# Mutating an antibody Fv against a Xanthomonadales DUF4267 protein

The target was a DUF4267 domain-containing protein from a Xanthomonadales bacterium. Its site centred on a short, glycine-rich loop and the helix ends on either side.

Target sequence: MNKQTKTLAWRSVGFWLAAALALSQLGNALRVAFGAQAYSVYMGLPLSGGEGASWVVVYALRAFFLGSFAGYLLITSRYRVLSTMALLALVMPLGDFYLVWQAGGSAGTLARHGLIAAVLVAAWISLDRLARRQPDEARA

Starting heavy and light variable domains: VH: QVQLQQPGAELVKPGASVKLSCKASGYTFTSYVMHWVKQRPGRGLEWIGRISLGIGIAAYNEKFKSKATLQVDKPSSTAYMQLSSLTSEDSAVYYCARGDRGFFGGFEYWGQGTTLTVSS VL: QAVVTQESALTTSPGETVTLTCRSSTGAGLFFVEANWVQEKPDHLFTGLIGGTSNRLPGVPARFSGSLIGDKAALTITGGQTEDEAIYFCALQEDDGLVFGGGTKLTVL

Here is the predicted structure of the unmutated complex.
């Protein structure tokens, strides 16, 4: 049972969506390390000069945590936790979309946040399906 | 009726700063963005930046990041642009223009422009 | 910074259709490009025509339309009139920045 579930995990869409999302969060943290101002422009909420750069770094610490934690959960085959994490993470792209829209950001930036939300929905569903292949004796 | 009121002229000395105003009249001031545009004689238009009238987040042309600061005063429905460390290259006509957000964009309404003269 | 290129001048006649074009030097005119068109008449009278590539702004005559043609943004004036003689600027938005073109002087003879 466990061996068959682990053997099939890398063939599921949910596995690779989780991997891509984890890597994207680590990548975002790295992009901030190369320039907080430039990352703020990419996000669609540009900083005015140097003020607020420390808050972008604070965000990068959270992105690093999210990516590392998601990676750990993926390596240890915690697919139900990852599915729930993907669902709860929707607040981020949806909130970012709203903030960028309020700020007058471009259609391309808005679409990027919308795409991230769509990817999270796909991950939520796919990881839930992957998790259902595992017995859940802890739910008793 | 939407109107954007700008002072006609400003005369300043090199090295000083100036704060240009753009007073909006009409409805829904906070639902739009205000753009600032520079026009020098015989040259085209240069986009300086925009500011969200609702949440005050500004985006700048890289060329103007160290020169211009955009601000909004919601109670008076007035957008401001401060230009610092003025030189003769800053002598131009400066326009404010209101636009929509996101997918619709545009420069819907224009002020008449403020002629800034930087002279010793 | 990208350079936005427009025709320097075009000539048309009343009733004819003319198309003005606008291209970015970066070639980033494909996905989610937002092109904006502005008309300048004498004494610095600016009027917005098109936003979001094809969205005709309020009060703009129906003869003005915006589109993308290949890697260019286009402003088409269908059945041009003598009052359409003006300078036309495009502004292309890439990410959260805008760049104006040099403007096209349209002469209506």

Numbering runs sequentially along each chain rather than following an antibody scheme. All structures and outcomes here were predicted by a model, and binding was never measured. Each variant was built on the current lead, initially the starting design, and compared with it.

## Heavy I55F/G102A and light D95Q

Heavy Ile55 rested on target Gln102 and Ala103, heavy Gly102 grazed target Gly105 and Leu110, and the backbone of light Asp95 hydrogen-bonded to target Ser106. Computed binding went down sharply, and the model could not place the Fv with confidence. All three replacements were larger, so crowding was one possible cause.

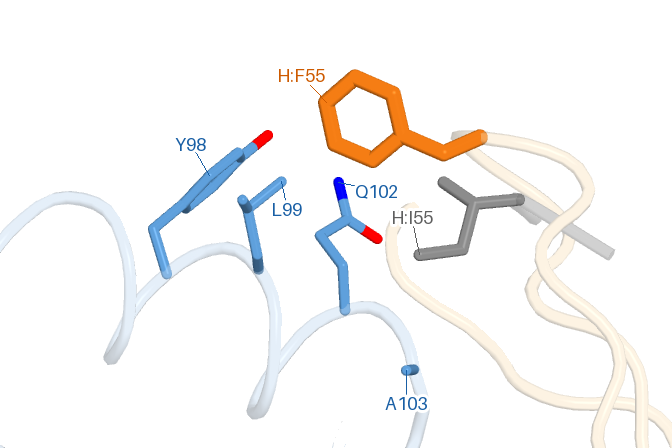
Heavy I55F near target Tyr98, Leu99, Gln102 and Ala103, with the old side chain gray, the new one orange and target residues blue. Only one of the repeated predictions is pictured each time, with dashes for its possible hydrogen bonds; the discussion ignores those that don't recur across predictions.

## Heavy I55L/R101K and light E34G

Alongside the Ile55 exchange, this variant replaced heavy Arg101, which lay against target Trp101, Gln102 and Gly104, and light Glu34, which touched target Ala107 and hydrogen-bonded to its backbone. Computed binding went down, with no reliable pose. The heavy mutations were conservative, whereas glycine removed a whole side chain, making E34G a plausible but unproven cause.

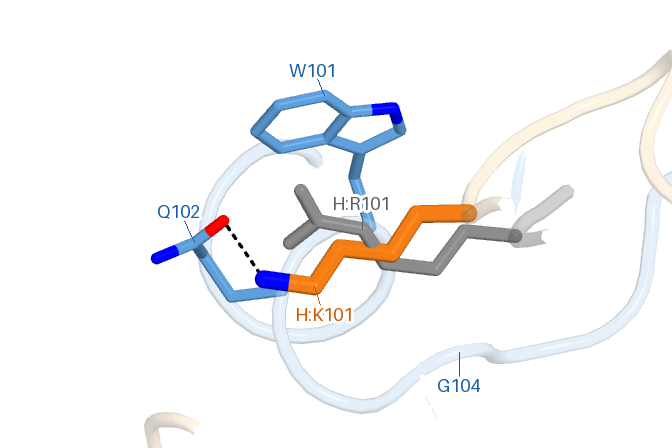
Heavy R101K beside target Trp101, Gln102 and Gly104.

## Heavy R50T/G102R/F103L

In CDR-H2, heavy Arg50 hydrogen-bonded to the backbone of target Gly104. In CDR-H3, Gly102 made only glancing contact, while Phe103 leaned on target Ala107 and Leu110. The result was a large drop in computed binding and an uncertain placement. Threonine was probably too short to reach the loop as arginine had, although the other mutations may have mattered as much.

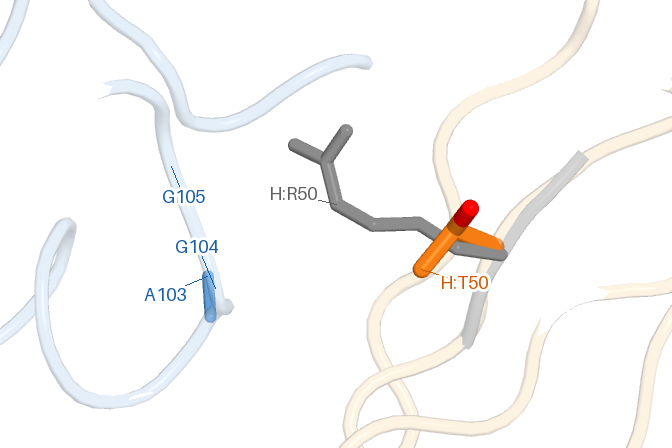
Heavy R50T, overlaid on the lead's pose, with target Ala103, Gly104 and Gly105.

## Light F32N/Q93L/D96L

Light Phe32 covered target Gly108 and Ala111, light Gln93 lay against target Ser106, and light Asp96 hydrogen-bonded to that serine's backbone. Computed binding went far down, leaving no trustworthy pose. Leucine side chains cannot form hydrogen bonds and may have suited this polar stretch poorly.

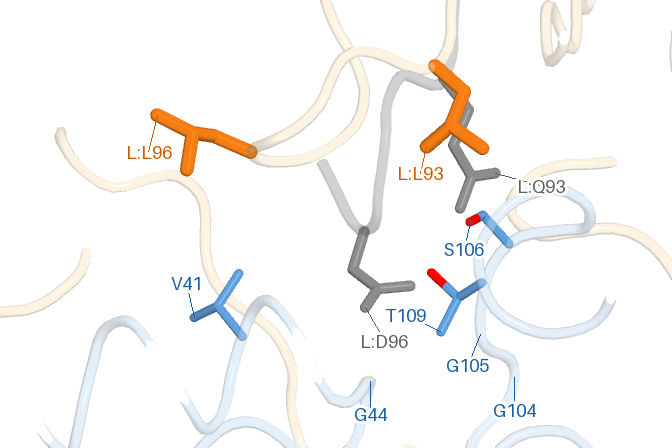
Light Q93L/D96L, overlaid on the lead's pose, near target Gly104, Gly105, Ser106 and Thr109.

## Heavy F103S and light F32Y/D95S

Heavy Phe103 and light Phe32 both met the target helix beginning at Ala107, and light Asp95 bonded to target Ser106 just before it. Here computed binding fell steeply, and the docking was unresolved. Serine in place of a phenyl ring would be expected to leave target Leu110 less covered.

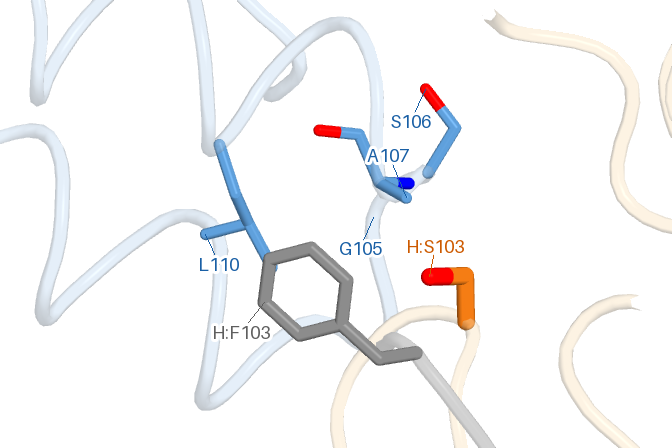
Heavy F103S with target Gly105, Ser106, Ala107 and Leu110.

## Heavy I55V/A58S/A59G

These mutations all lay in CDR-H2, where Ile55 contacted target Gln102 and Ala103, and both alanines brushed target Pro46. Computed binding went down by a wide margin, without a dependable pose. Such modest contacts did not explain the loss, though glycine may have loosened the binder's backbone.

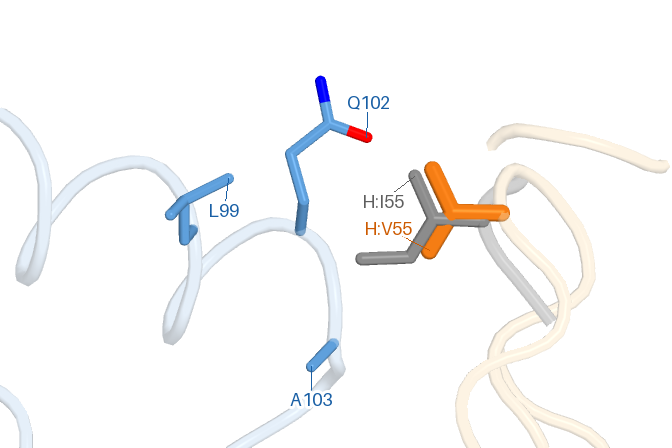
Heavy I55V, overlaid on the lead's pose, beside target Leu99, Gln102 and Ala103.

## Heavy R101G and light F32Y/D96S

Heavy Arg101 spanned target Trp101, Gln102 and Gly104, light Phe32 met target Gly108 and Ala111, and light Asp96 bonded to target Ser106. A large fall in computed binding followed, and no placement was convincing. Glycine offered nothing to lay against the tryptophan, which may have contributed.

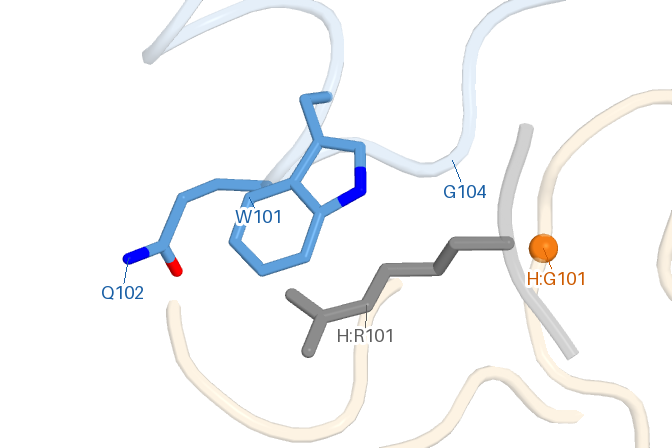
Heavy R101G, overlaid on the lead's pose, with target Trp101, Gln102 and Gly104.

## Heavy R101Y and light F32W/D96S

The same three contacts were altered, this time with large aromatics replacing heavy Arg101 and light Phe32. Computed binding again went down sharply, and the pose remained uncertain. Added bulk evidently did not compensate, perhaps because both variants lost a positive charge at heavy 101 and the carboxylate at light 96.

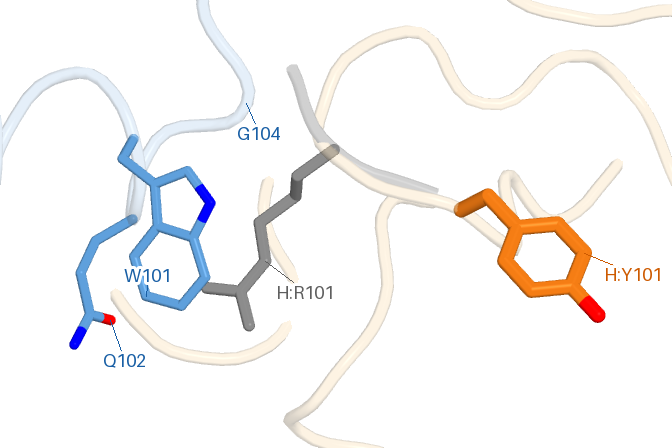
Heavy R101Y, overlaid on the lead's pose, with target Trp101, Gln102 and Gly104.

## Heavy S52N/I55H and light E34F

Heavy Ser52 hydrogen-bonded to the backbone of target Gln102 and touched target Ala103, both also contacted by heavy Ile55. Light Glu34 bonded to target Ala107. Computed binding dropped heavily, with no confident placement. A phenyl ring cannot accept a backbone hydrogen bond as a carboxylate does, and the CDR-H2 replacements may also have fitted poorly.

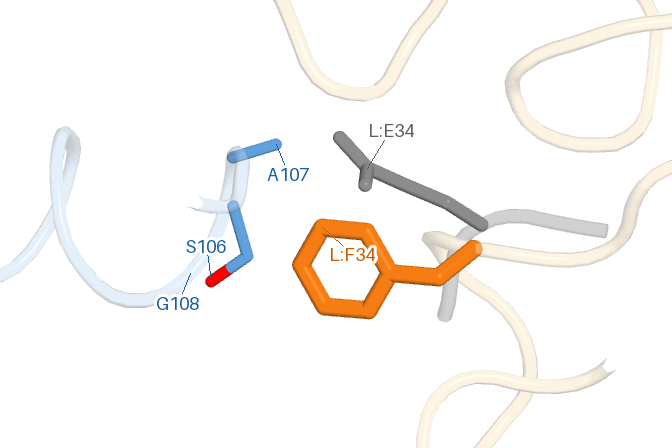
Light E34F, overlaid on the lead's pose, near target Ser106, Ala107 and Gly108.

## Heavy F103S and light D95T/D96E

Heavy Phe103 sat on target Ala107 and Leu110, while both light aspartates hydrogen-bonded to target Ser106. Computed binding went down, and the model settled on no clear pose. Glutamate preserved the charge at light 96, so suspicion again fell on the missing ring, although F103S was never tested alone.

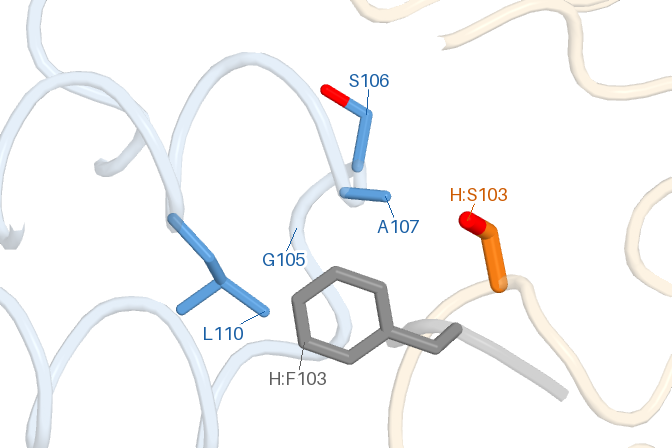
Heavy F103S, overlaid on the lead's pose, with target Gly105, Ser106, Ala107 and Leu110.

## Heavy R101Q and light F32L/D95L

The residues replaced were heavy Arg101, against target Trp101, Gln102 and Gly104; light Phe32, against target Gly108 and Ala111; and light Asp95, bonded to target Ser106. The decline in computed binding was large, and the complex was poorly defined. Glutamine kept polarity without charge, but the light mutations prevented a clean interpretation.

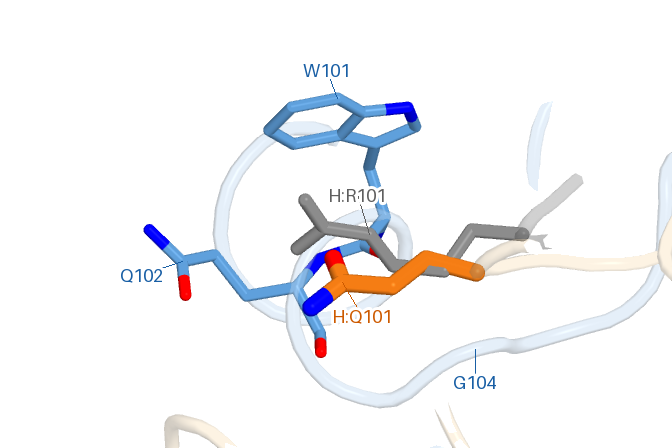
Heavy R101Q, overlaid on the lead's pose, with target Trp101, Gln102 and Gly104.

## Heavy R101K/G106R and light E34D

Heavy Arg101 lay along target Trp101, Gln102 and Gly104, heavy Gly106 had no steady contact, and light Glu34 bonded to the backbone of target Ala107. Computed binding went up sharply, and this variant became the current lead.

Heavy Arg106 now hydrogen-bonded to the backbones of target Gly104 and Gly105. Heavy Lys101 stayed against target Trp101 and Gln102 and gained a hydrogen bond to the latter. CDR-H3 also closed around the tryptophan, with Gly102 forming a backbone-to-backbone bond and Phe103 and Phe104 adding packing. Meanwhile, light Asp34 only skimmed target Ser106 and Ala107, and heavy Ser52 lost its contact with target Ala103.

Glycine-rich loops leave carbonyl oxygens accessible, and arginine can donate hydrogen bonds to several at once. G106R was thus an attractive explanation, especially as R101K had appeared in an earlier losing variant, but no mutation was isolated.

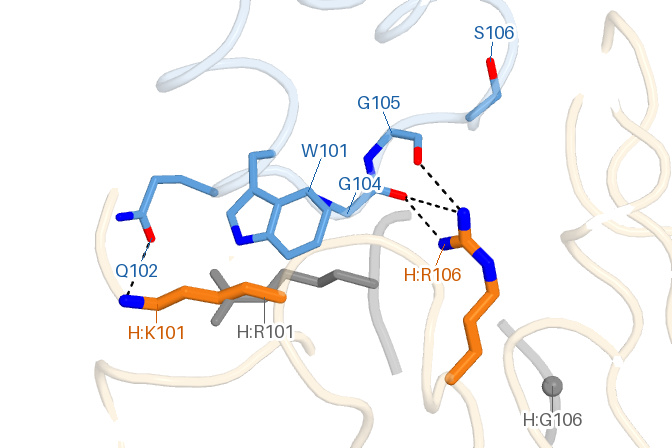
Heavy R101K/G106R with target Trp101, Gln102, Gly104, Gly105 and Ser106.

## Heavy A59L/F104Y and light F31L

In the current lead, heavy Ala59 grazed target Pro46, heavy Phe104 rested on target Trp101, and light Phe31 touched target Ala111. Computed binding went down steeply, and no reliable pose emerged. The added hydroxyl or the bulkier residue at heavy 59 might have been hard to accommodate, but the cause remained open.

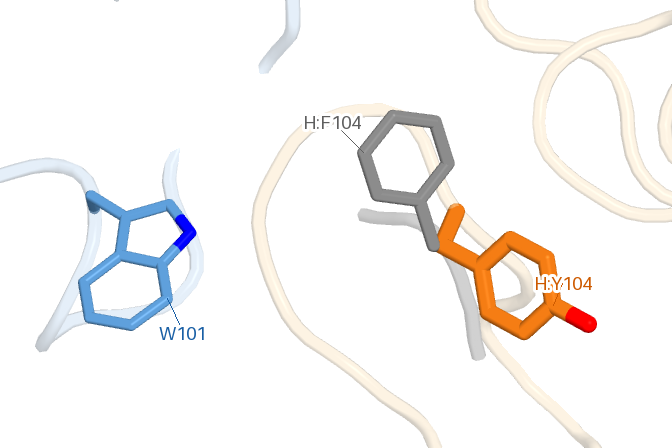
Heavy F104Y beside target Trp101.

## Heavy I55L/I57L/K101H

Heavy Ile55 contacted target Gln102, heavy Ile57 sat on target Ala103, and heavy Lys101 packed against target Trp101 and Gln102, hydrogen-bonding to the glutamine. Computed binding went down. Leu55 and His101 reproduced their predecessors' contacts, whereas Leu57 only brushed target Leu45 and Ala103. Looser packing at heavy 57, or histidine's weaker tendency to carry a charge, could have accounted for the decline.

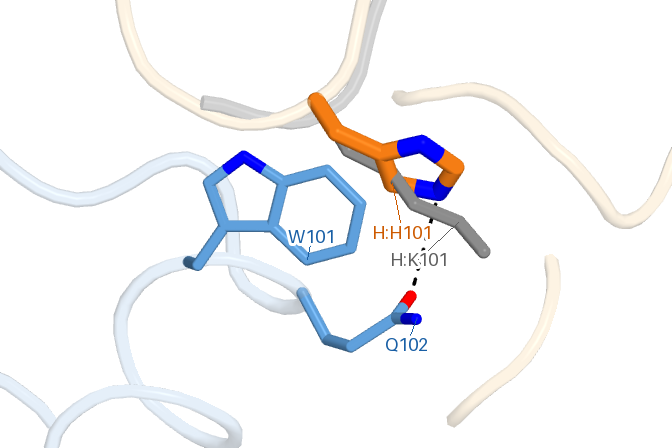
Heavy K101H beside target Trp101 and Gln102.

## Heavy R50Q/I55L/F103N

Heavy Arg50 by now hydrogen-bonded to the backbones of target Ala103 and Gly104. Heavy Ile55 touched target Gln102, and heavy Phe103 bridged target Trp101, Ala107 and Leu110. Computed binding suffered a large fall, and the placement became uncertain. As in earlier variants, shortening Arg50 and removing the ring of Phe103 probably weakened the hold on both the loop and its nonpolar flank.

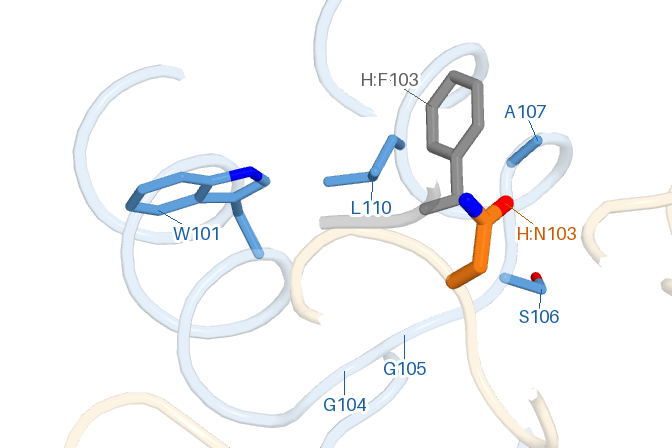
Heavy F103N near target Trp101, Ala107, Leu110 and the loop between them.

## Heavy I55L/A58T and light L30T

Heavy Ile55 lay against target Gln102, heavy Ala58 skimmed target Pro46 and Ser48, and light Leu30 made no steady contact. Computed binding went up, making this variant the current lead. The new residues behaved much like the old ones, and heavy Ser52 lost its hydrogen bond to target Gln102, so the contacts did not explain the gain. Since I55L had also appeared in losing variants, it could not be credited alone.

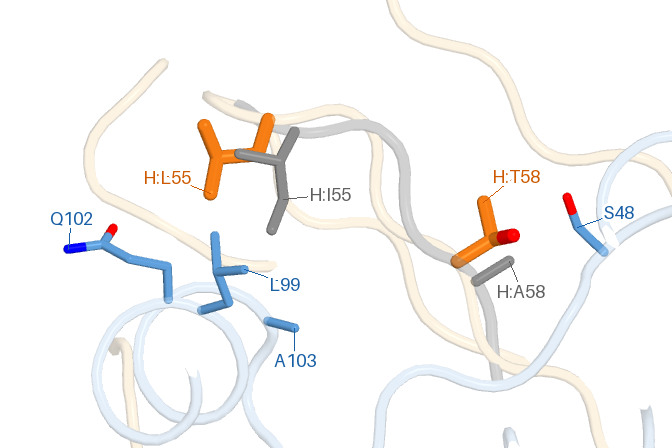
Heavy I55L/A58T with target Ser48, Leu99, Gln102 and Ala103.

## The resulting design and the target's preferences

The best design overall carried heavy I55L/A58T/R101K/G106R and light L30T/E34D. Its computed binding was far above that of the start, although the predicted interface was only moderately confident.

Final sequences: VH: QVQLQQPGAELVKPGASVKLSCKASGYTFTSYVMHWVKQRPGRGLEWIGRISLGLGITAYNEKFKSKATLQVDKPSSTAYMQLSSLTSEDSAVYYCARGDKGFFGRFEYWGQGTTLTVSS VL: QAVVTQESALTTSPGETVTLTCRSSTGAGTFFVDANWVQEKPDHLFTGLIGGTSNRLPGVPARFSGSLIGDKAALTITGGQTEDEAIYFCALQEDDGLVFGGGTKLTVL

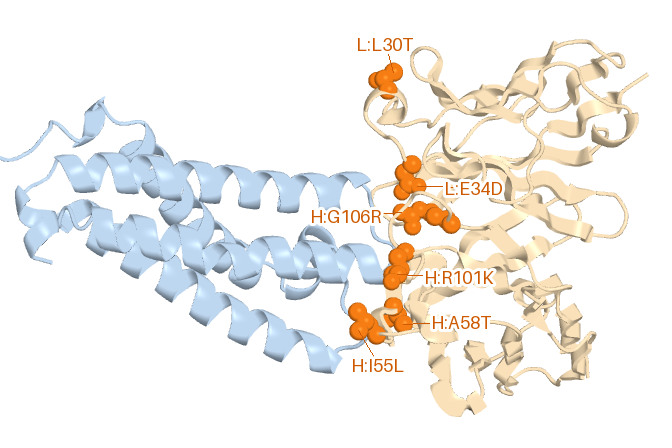
The whole final complex, with the target pale blue, the binder pale orange and side chains that differ from the start as orange spheres.

The predictions favored long, positively charged hydrogen-bond donors facing the backbone of target Ala103 to Gly105, supplied by heavy Arg50 and Arg106. Around this loop they favored packing: heavy Phe104 on target Trp101, heavy Phe103 on target Ala107 and Leu110, and heavy Lys101 along target Trp101 and Gln102. Heavy Gly102 added a backbone bond to the tryptophan. Aliphatic side chains suited CDR-H2, with Leu55 on target Gln102 and Ile57 on target Leu45 and Ala103, while polar light Gln93 met target Ser106.

The changes to avoid, by these predictions, were shortening heavy Arg50, enlarging heavy Gly102, removing the ring of heavy Phe103 and placing a neutral residue at heavy 101. Every variant altering light Phe32, Asp95 or Asp96 also lost computed binding, although none of these was among the final design's main contacts. Because mutations always came in groups, these preferences remained inferences from combinations.